# Designing a minibinder for a Citricoccus DUF6457 protein

The target is a DUF6457 domain-containing protein from Citricoccus.

Target sequence: MPENSTTDSHSTEPRAGEVAAGTRHSPQHHQQDIPGLAAWLDVVAGELGLPASVVLPDPVLDVARDVAHGVLRPGAPTSTYLIGVAVGLQLAGQERTAEEISGLVDRLSARVQDLALGYDPAGGEG

Starting binder sequence: MKSSSDDDDDWDEQAEQAIKVLKPLIKQDIKLLKKNKNSDNADILKPVVAFALLFAGAGFAAFGGPDNGAEELEKLFKEAIKLIKS

The predicted pose of the binder on its target:
């Protein structure tokens, strides 16, 4: 009975149309085509005092996609949440340049992507 | 057969499940920020919550789907941001 929001506002905004299907085009560039995301992240980063260069949607969107595909979709934003926690913990009490923060984000994102791509829920130990 | 598994057609249900996981995490972040607003822990908690919320928002946007989930999370984001800036 999952028939609620059928196709009402589905056609107006490109939420999942062509933009989110990065596996069809380029795996990295599709993330920057999500309308409104960059503006939202600029607002949040500005309010939190984070440099604009720290807003790195591409590595985070790559993690979200790999977790959604390799693990399960609700894990995507929770995994990116945890990456943010790990980044914040490693930066706590220390001043870092935007390049250092970006490198940390890239490394943590790559590790979560590796976990998602190798995830085997049936294997248990592997 | 990686593609047309019909489980991908349940965007709204999967977004709702993601919201069910994220809301208590963000509510917990808000509680921690309130408890520690006058302590040295705030210097640790504020960047932790800031990055957590920034990346959760980016990860949720990758779902696509209706804006209902963003609206519920947006209220919690705004409350947490006020505490981070205070």
């Amino acid at each position: 009975m999952p028939e609620n929001s059928t196709t009402d506002s589905h056609s107006t905004e490109p939420r999942a149309g062509e933009v989110a299907a990065g596996t069809r085009h380029s795996p990295q560039h599709h993330q920057q085509d999500i309308p409104g995301l960059a503006a939202w992240l600029d607002v949040v980063a500005g309010e939190l005092g984070l440099p604009a260069s720290v807003v790195l949607p591409d590595p985070v969107l790559d993690v979200a996609r790999d977790v959604a595909h390799g693990v399960l979709r609700p894990g995507a934003p929770t995994s990116t949440y945890l990456i943010g926690v790990a980044v914040g913990l490693q930066l706590a009490g220390q001043e870092r340049t935007a390049e250092e923060i970006s490198g940390l984000v890239d490394r943590l994102s790559a590790r979560v992507q590796d976990l998602a791509l190798g995830y085997d829920p049936a294997g248990g130990e592997g | 057969m990686k593609s047309s598994s019909d489980d991908d057609d349940d965007w709204d249900e999967q977004a709702e499940q993601a919201i069910k996981v994220l809301k208590p995490l963000i509510k917990q972040d808000i509680k921690l920020l309130k408890k520690n607003k006058n302590s040295d822990n705030a210097d640790i908690l504020k960047p932790v919550v800031a990055f957590a919320l920034l990346f959760a928002g980016a990860g949720f946007a990758a779902f696509g789907g209706p804006d209902n989930g963003a609206e519920e999370l947006e209220k919690l984001f705004k409350e947490a941001i006020k505490l981070i800036k205070s």

Every structure and outcome here is a computed prediction, and none comes from an experiment.

## D12N/A52V/F63W/I84E

What happens when D12N/A52V/F63W/I84E alters all three binder helices? Predicted binding is far weaker. In the starting design, our baseline, Ala52 meets the target's Tyr81, Phe63 its Arg73 and Pro77, and Ile84 its Leu48, while Asp12 has no steady partner. The mutant cannot be placed reliably, so crowding and misplaced charge remain only possible explanations.

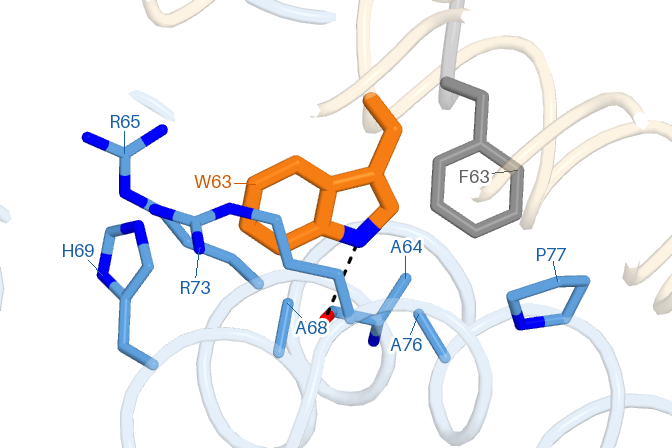
F63W near target Arg73 and Pro77, with the old side chain gray, the new one orange and target residues blue. These views use one predicted model apiece and draw its polar contacts as dashes; the text follows the consensus of the predictions, so the two can differ.

## V48T/L54M

How does helix 2 respond to V48T/L54M? Predicted affinity is about the same, and the baseline stays. Thr48, similar in shape to valine, keeps the target's Val85, Gly88 and Leu89. Flexible Met54 retains target Val44 and trades Leu41 for Ala45, Leu50 and Val55. Elsewhere, binder Ala62 gains target Leu61 and binder Ile84 loses Leu48.

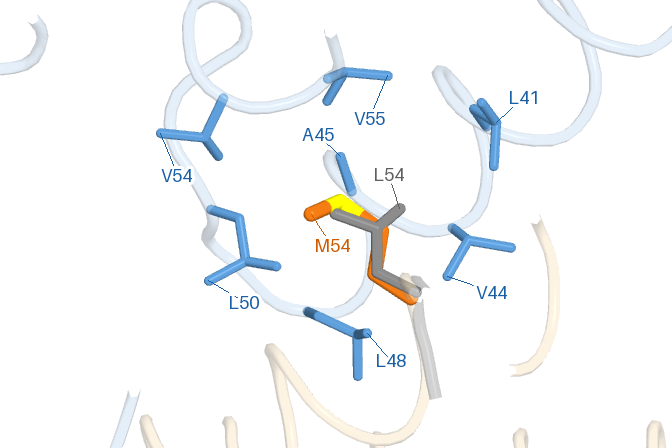
L54M among target Leu41, Val44, Ala45, Leu50 and Val55.

## L25M/K85Q

What about L25M/K85Q, in helices 1 and 3? The ranking holds level, so neither mutation is kept. Met25 lies against the target's Tyr81 as leucine does. Gln85 still touches target Glu47 but loses the salt bridge, while binder Gln14 gains a hydrogen bond to the target's Arg73 backbone. That salt bridge appears dispensable here.

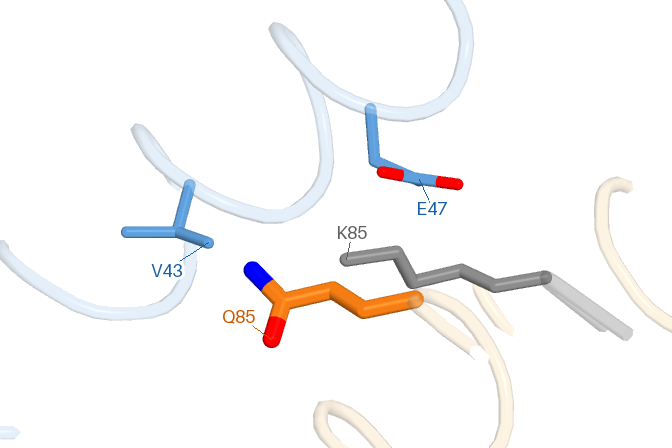
K85Q beside target Val43 and Glu47.

## K37P/P66A

Do the loop mutations K37P/P66A matter? Predicted binding is essentially unchanged, as is the baseline. Neither position holds a steady target contact before or after. Binder Ile84 again lets go of target Leu48, apparently at little cost.

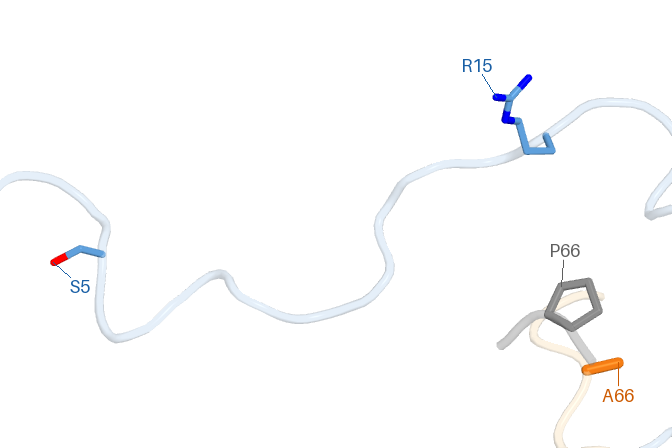
P66A with target Ser5 and Arg15.

## D8E/F63M

Where does D8E/F63M leave the design? It ranks alongside the baseline and is set aside. Binder position 8 stays free of steady contacts. Met63 keeps the target's Pro77 but gives up Arg73, suggesting that an aromatic ring is optional here.

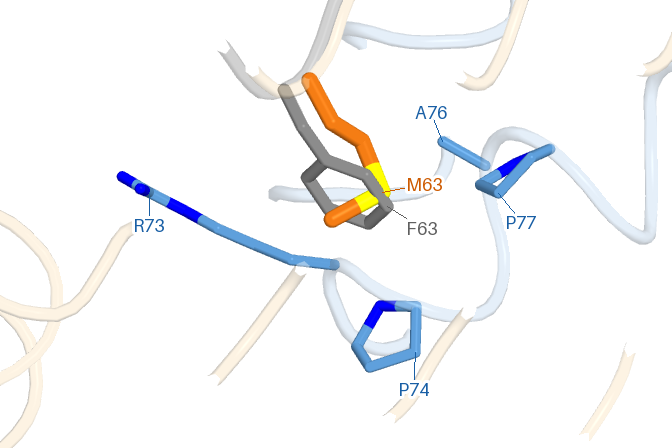
F63M near target Arg73 and Pro77.

## Q14L/A62L

What do two leucines, Q14L/A62L, bring? The pair is predicted to weaken binding and is dropped. The baseline's Gln14 hydrogen-bonds to the target's Arg73, which a leucine side chain cannot do, and Ala62 only grazes target Ile34, Leu61 and Ala64. Losing the polar partner may matter, but the mutant's placement is too uncertain to tell.

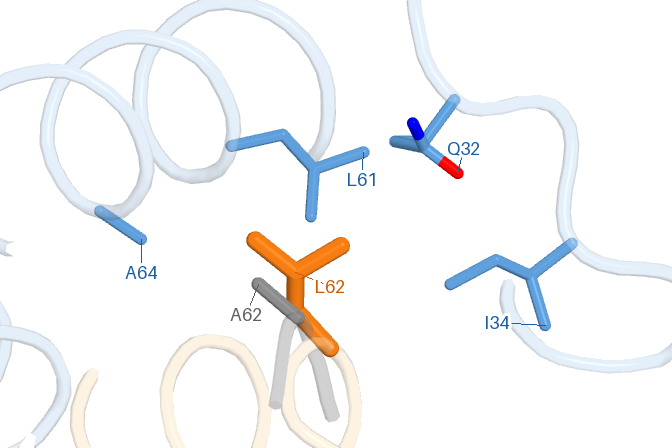
A62L near target Ile34, Leu61 and Ala64.

## L25M/F55T

How does L25M fare when paired with F55T? Predicted affinity decreases sharply, and the baseline stands. Binder Phe55 sits among the target's Val60, Thr80, Ile83, Gly84 and Val105, with a backbone hydrogen bond to Thr80. No dependable complex emerges for the mutant. Since L25M was tolerated earlier, the likely cause is threonine leaving this hydrophobic pocket underfilled.

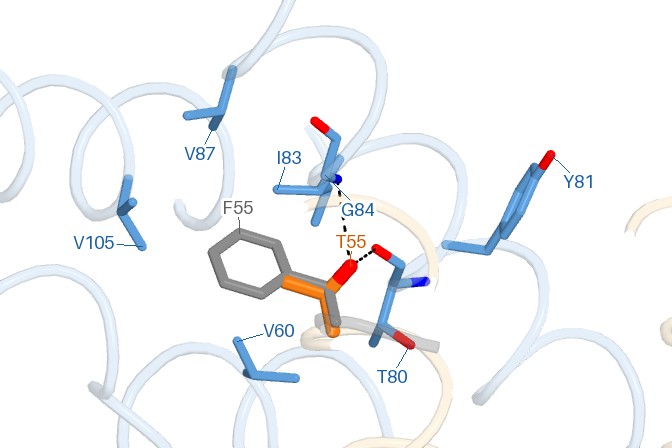
F55T among target Val60, Thr80, Ile83, Gly84 and Val105.

## I44V/A62G

What if I44V/A62G shortens two side chains in helix 2? Predicted binding hardly moves, and the baseline is retained. Val44 still reaches the target's Ala92, and Gly62 just brushes its Leu61. The trimmed atoms seem to contribute little.

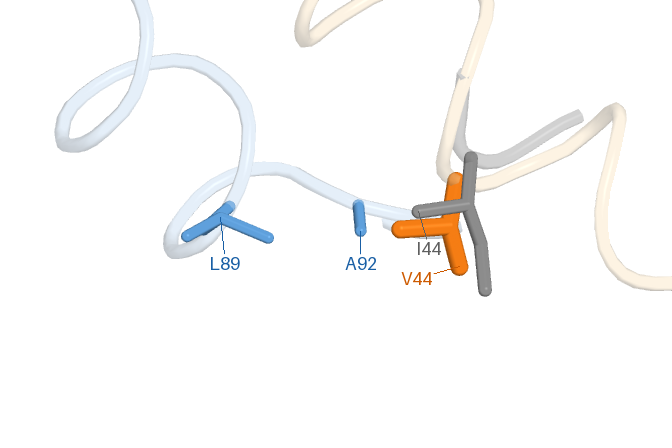
I44V beside target Leu89 and Ala92.

## A52I/A56T

And if A52I/A56T enlarges two? The design is predicted to bind worse and is discarded. Both baseline alanines rest against the target's Tyr81. Ile52 adds target Val85, but Thr56 only skims Thr80 and Tyr81. Branched side chains may fit poorly where the helices approach closely, though this step cannot separate the two mutations.

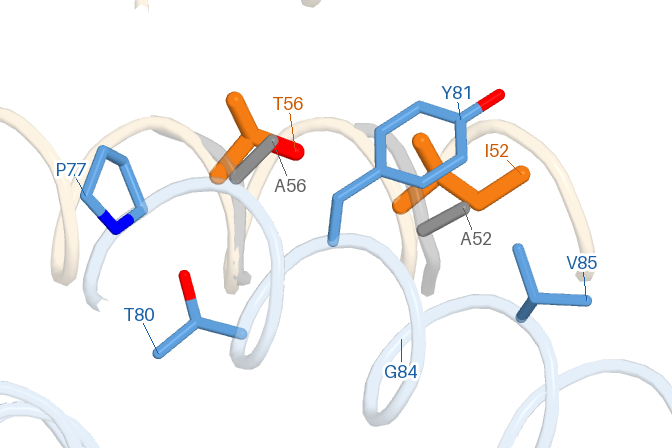
A52I/A56T facing target Thr80, Tyr81 and Val85.

## D12N/L25I/I44Y/G65A

What comes of D12N/L25I/I44Y/G65A? It ranks lower, leaving the baseline in place. Binder Asp12 and Gly65 have no steady partners, whereas Leu25 touches the target's Tyr81 and Ile44 its Ala92. Without a trustworthy arrangement for the mutant, the contacts cannot explain the decline.

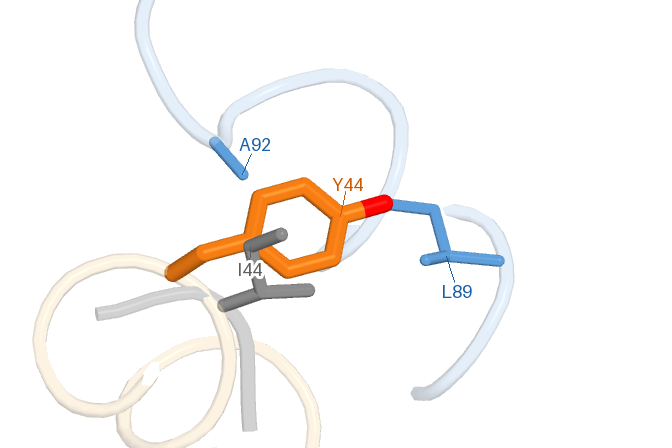
I44Y near target Leu89 and Ala92.

## V21E/I84G

How does V21E/I84G compare? Predicted binding is weaker, so both mutations are left behind. The baseline's Val21 meets the target's Thr78 and its Ile84 meets Leu48, but the mutant's position is unresolved. Glutamate may be costly to shield from water, and glycine may loosen helix 3.

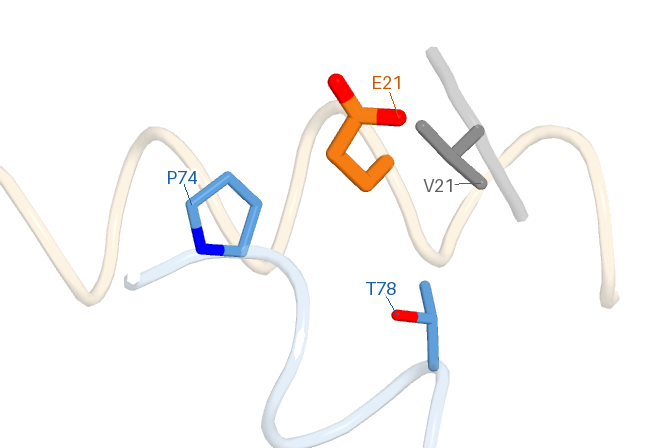
V21E near target Pro74 and Thr78.

## V48E/F60H

What is the effect of V48E/F60H in helix 2? Predicted affinity decreases, and the baseline remains. Binder Val48 lies on the target's Val85, Gly88 and Leu89, and Phe60 on its Pro77. The mutant has no clear docking geometry. Threonine was tolerated at 48, so a charge on this nonpolar patch is a plausible culprit, although His60 may contribute.

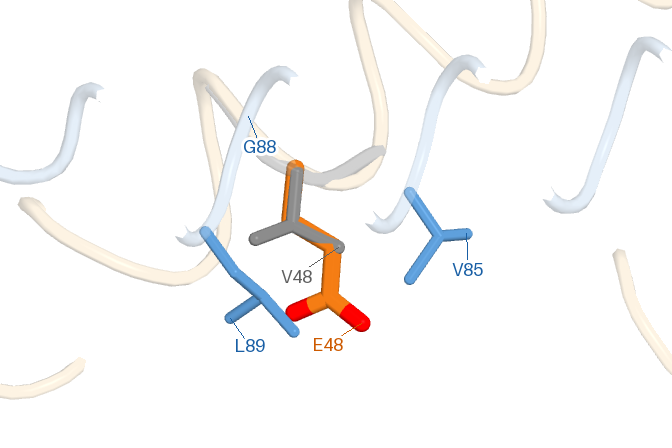
V48E facing target Val85, Gly88 and Leu89.

## Q14D/F77L

Where does Q14D/F77L take us? It is predicted to bind better and becomes the baseline. Asp14 replaces glutamine's hydrogen bond to the target's Arg73 with a salt bridge and also touches Pro74. Leu77 gives up phenylalanine's contact with target Trp40. Meanwhile binder Ala50 gains target Leu50, Ile81 gains Leu48, and Ala18 loses Pro77. Charge pairing is an appealing explanation, but neither mutation is tested alone.

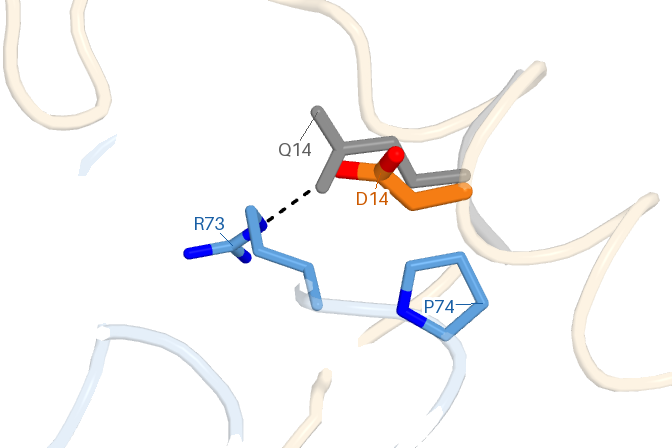
Q14D beside target Arg73 and Pro74.

## L25F/A52N

What does L25F/A52N do to this baseline? It is predicted to weaken binding greatly and is rejected. Binder Leu25 and Ala52 both touch the target's Tyr81, with Ala52 also meeting Val85. The mutant cannot be positioned with confidence, but a bulky ring and a polar amide could each disrupt this close packing.

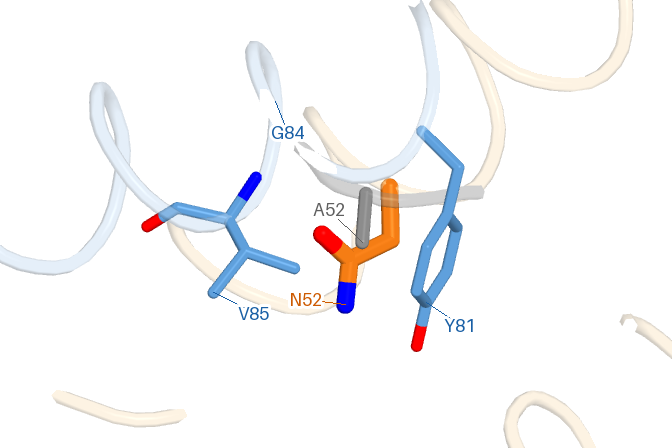
A52N facing target Tyr81, Gly84 and Val85.

## A58I/A62I

How do two isoleucines, A58I/A62I, fare in helix 2? Predicted affinity increases, and both join the baseline. Ile58 keeps alanine's contacts with the target's Leu41 and Val60 and adds Pro57 and Leu61. Ile62 shifts from target Leu61 to Ala64. Binder Ala18 regains target Pro77 and Ala61 gains Leu37, while Leu22 loses Thr78 and Leu54 loses Leu41 and Val44. The pair probably fills hydrophobic space that the alanines leave open.

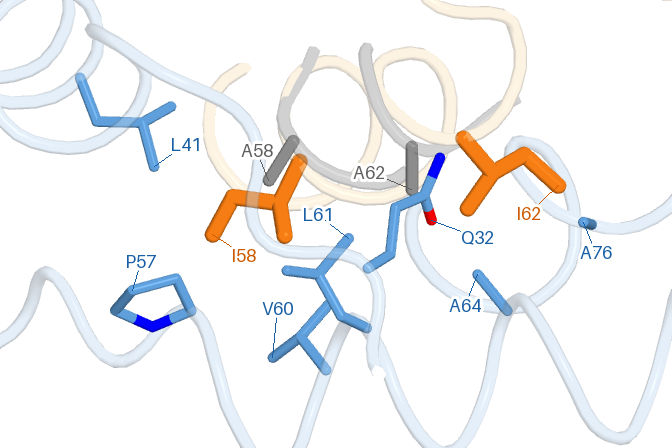
A58I/A62I among target Leu41, Pro57, Val60, Leu61 and Ala64.

## D6N/F55H

What follows from D6N/F55H? Predicted binding is weaker, and the baseline holds. Binder position 6 has no steady contact either way, which points to His55. It preserves the backbone hydrogen bond to the target's Thr80 and most of phenylalanine's neighbours, but loses Ile83. A smaller, more polar ring seems less suited to this pocket.

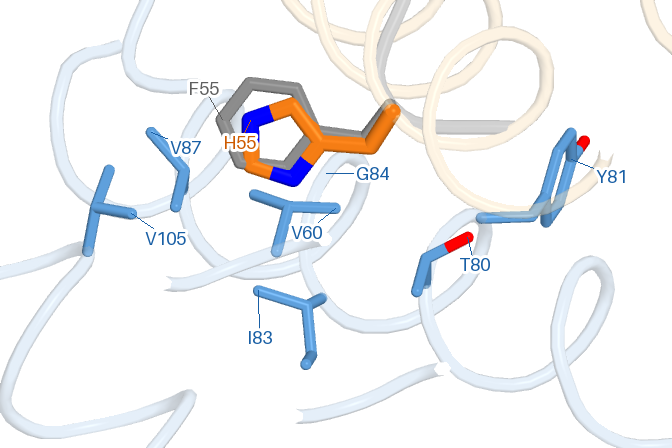
F55H among target Val60, Thr80, Ile83, Gly84 and Val105.

## V21L/D43K/I44K/P47Q

What does V21L/D43K/I44K/P47Q amount to? The design ranks higher, and all four mutations are carried forward. Leu21 moves from the target's Thr78 to Pro74, and Lys44 keeps the contact with Ala92. Position 43 still has no steady partner, while Gln47 only brushes target Gly88, Leu91 and Ala92. These contacts do not explain the gain well. Removing a proline might steady helix 2, but no mutation is isolated.

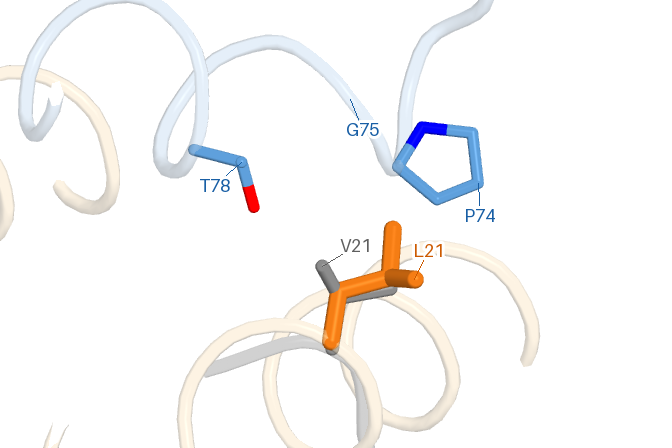
V21L near target Pro74, Gly75 and Thr78.

## D14E/K44S/F51M/K85F

How does D14E/K44S/F51M/K85F measure up? It is predicted to bind worse and is not adopted. Glu14 preserves the salt bridge to the target's Arg73, and Ser44 still meets Ala92. Met51 keeps target Leu50, Val54, Gly84, Val87 and Gly88 but loses Leu91, and Phe85 touches Glu47 without a salt bridge. Because K85Q was tolerated, reduced packing at 51 is a reasonable, unproven suspect.

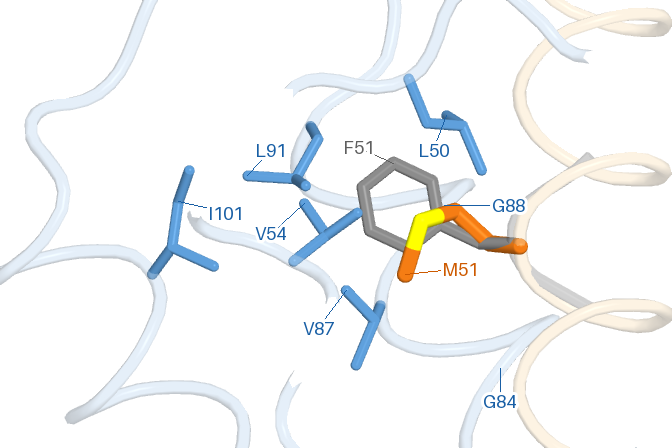
F51M among target Leu50, Val54, Val87 and Leu91.

## F51L/F55R/I62Y/K85E

What happens with F51L/F55R/I62Y/K85E? Predicted affinity decreases steeply, and the baseline is unchanged. Leu51 loses the target's Gly88 and Leu91. Arg55 hydrogen-bonds to the target's Val54 and Val55 backbone but loses Ile83 and Val105, and Glu85 puts negative charge beside target Glu47. Tyr62 adds target Arg65, Ala68 and a hydrogen bond to His69, while binder Leu21 and Leu22 regain Thr78. Poorer hydrophobic packing and charge repulsion probably outweigh these additions.

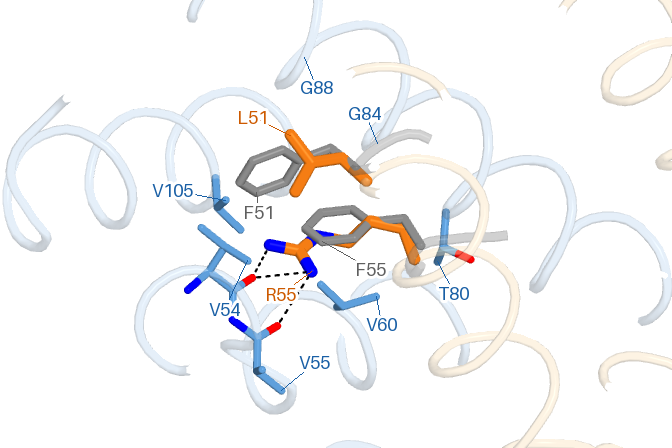
F55R/F51L near target Val54, Val55, Val60, Thr80, Gly84, Gly88 and Val105.

## The resulting design

The best design combines Q14D/V21L/D43K/I44K/P47Q/A58I/A62I/F77L. It is predicted to bind far better than the starting design, and its interface is modelled with confidence.

Final binder sequence: MKSSSDDDDDWDEDAEQAIKLLKPLIKQDIKLLKKNKNSDNAKKLKQVVAFALLFAGIGFAIFGGPDNGAEELEKLLKEAIKLIKS

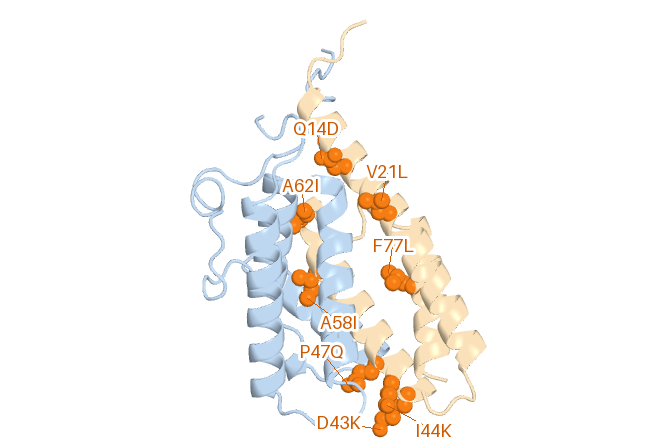
The final complex, with the target pale blue, the binder pale orange and side chains that differ from the start as orange spheres.

## What this target wants from a binder

The predictions favor a hydrophobic helix 2 built around Phe55 and Phe51. Phe55 fills the pocket by the target's Val60, Ile83 and Val105, and Phe51 spans its Leu50, Val54, Val87 and Leu91. Every step replacing either ranks lower, with the clearer evidence at 55. Further along the helix, isoleucines at 58 and 62 are favored together, covering the target's surface from Leu41 and Pro57 to Ala64.

Around the target's Tyr81, the preferred arrangement has small alanines at binder positions 52 and 56, leucine or methionine at 25, and a hydrogen bond from Asp29. Near the target's Arg73 and Pro74, the best design supplies an acidic Asp14 and a nonpolar Leu21. Binder position 48 accepts valine or threonine, while 44, 54 and 63 allow some variety. Lys85 complements target Glu47, although glutamine is tolerated.

The predictions argue against small, polar or charged replacements for Phe55. More tentatively, since these mutations come in groups, they disfavor extra bulk at 52 and 56, acidic side chains at 21 and 48, and a negative charge facing the target's Glu47.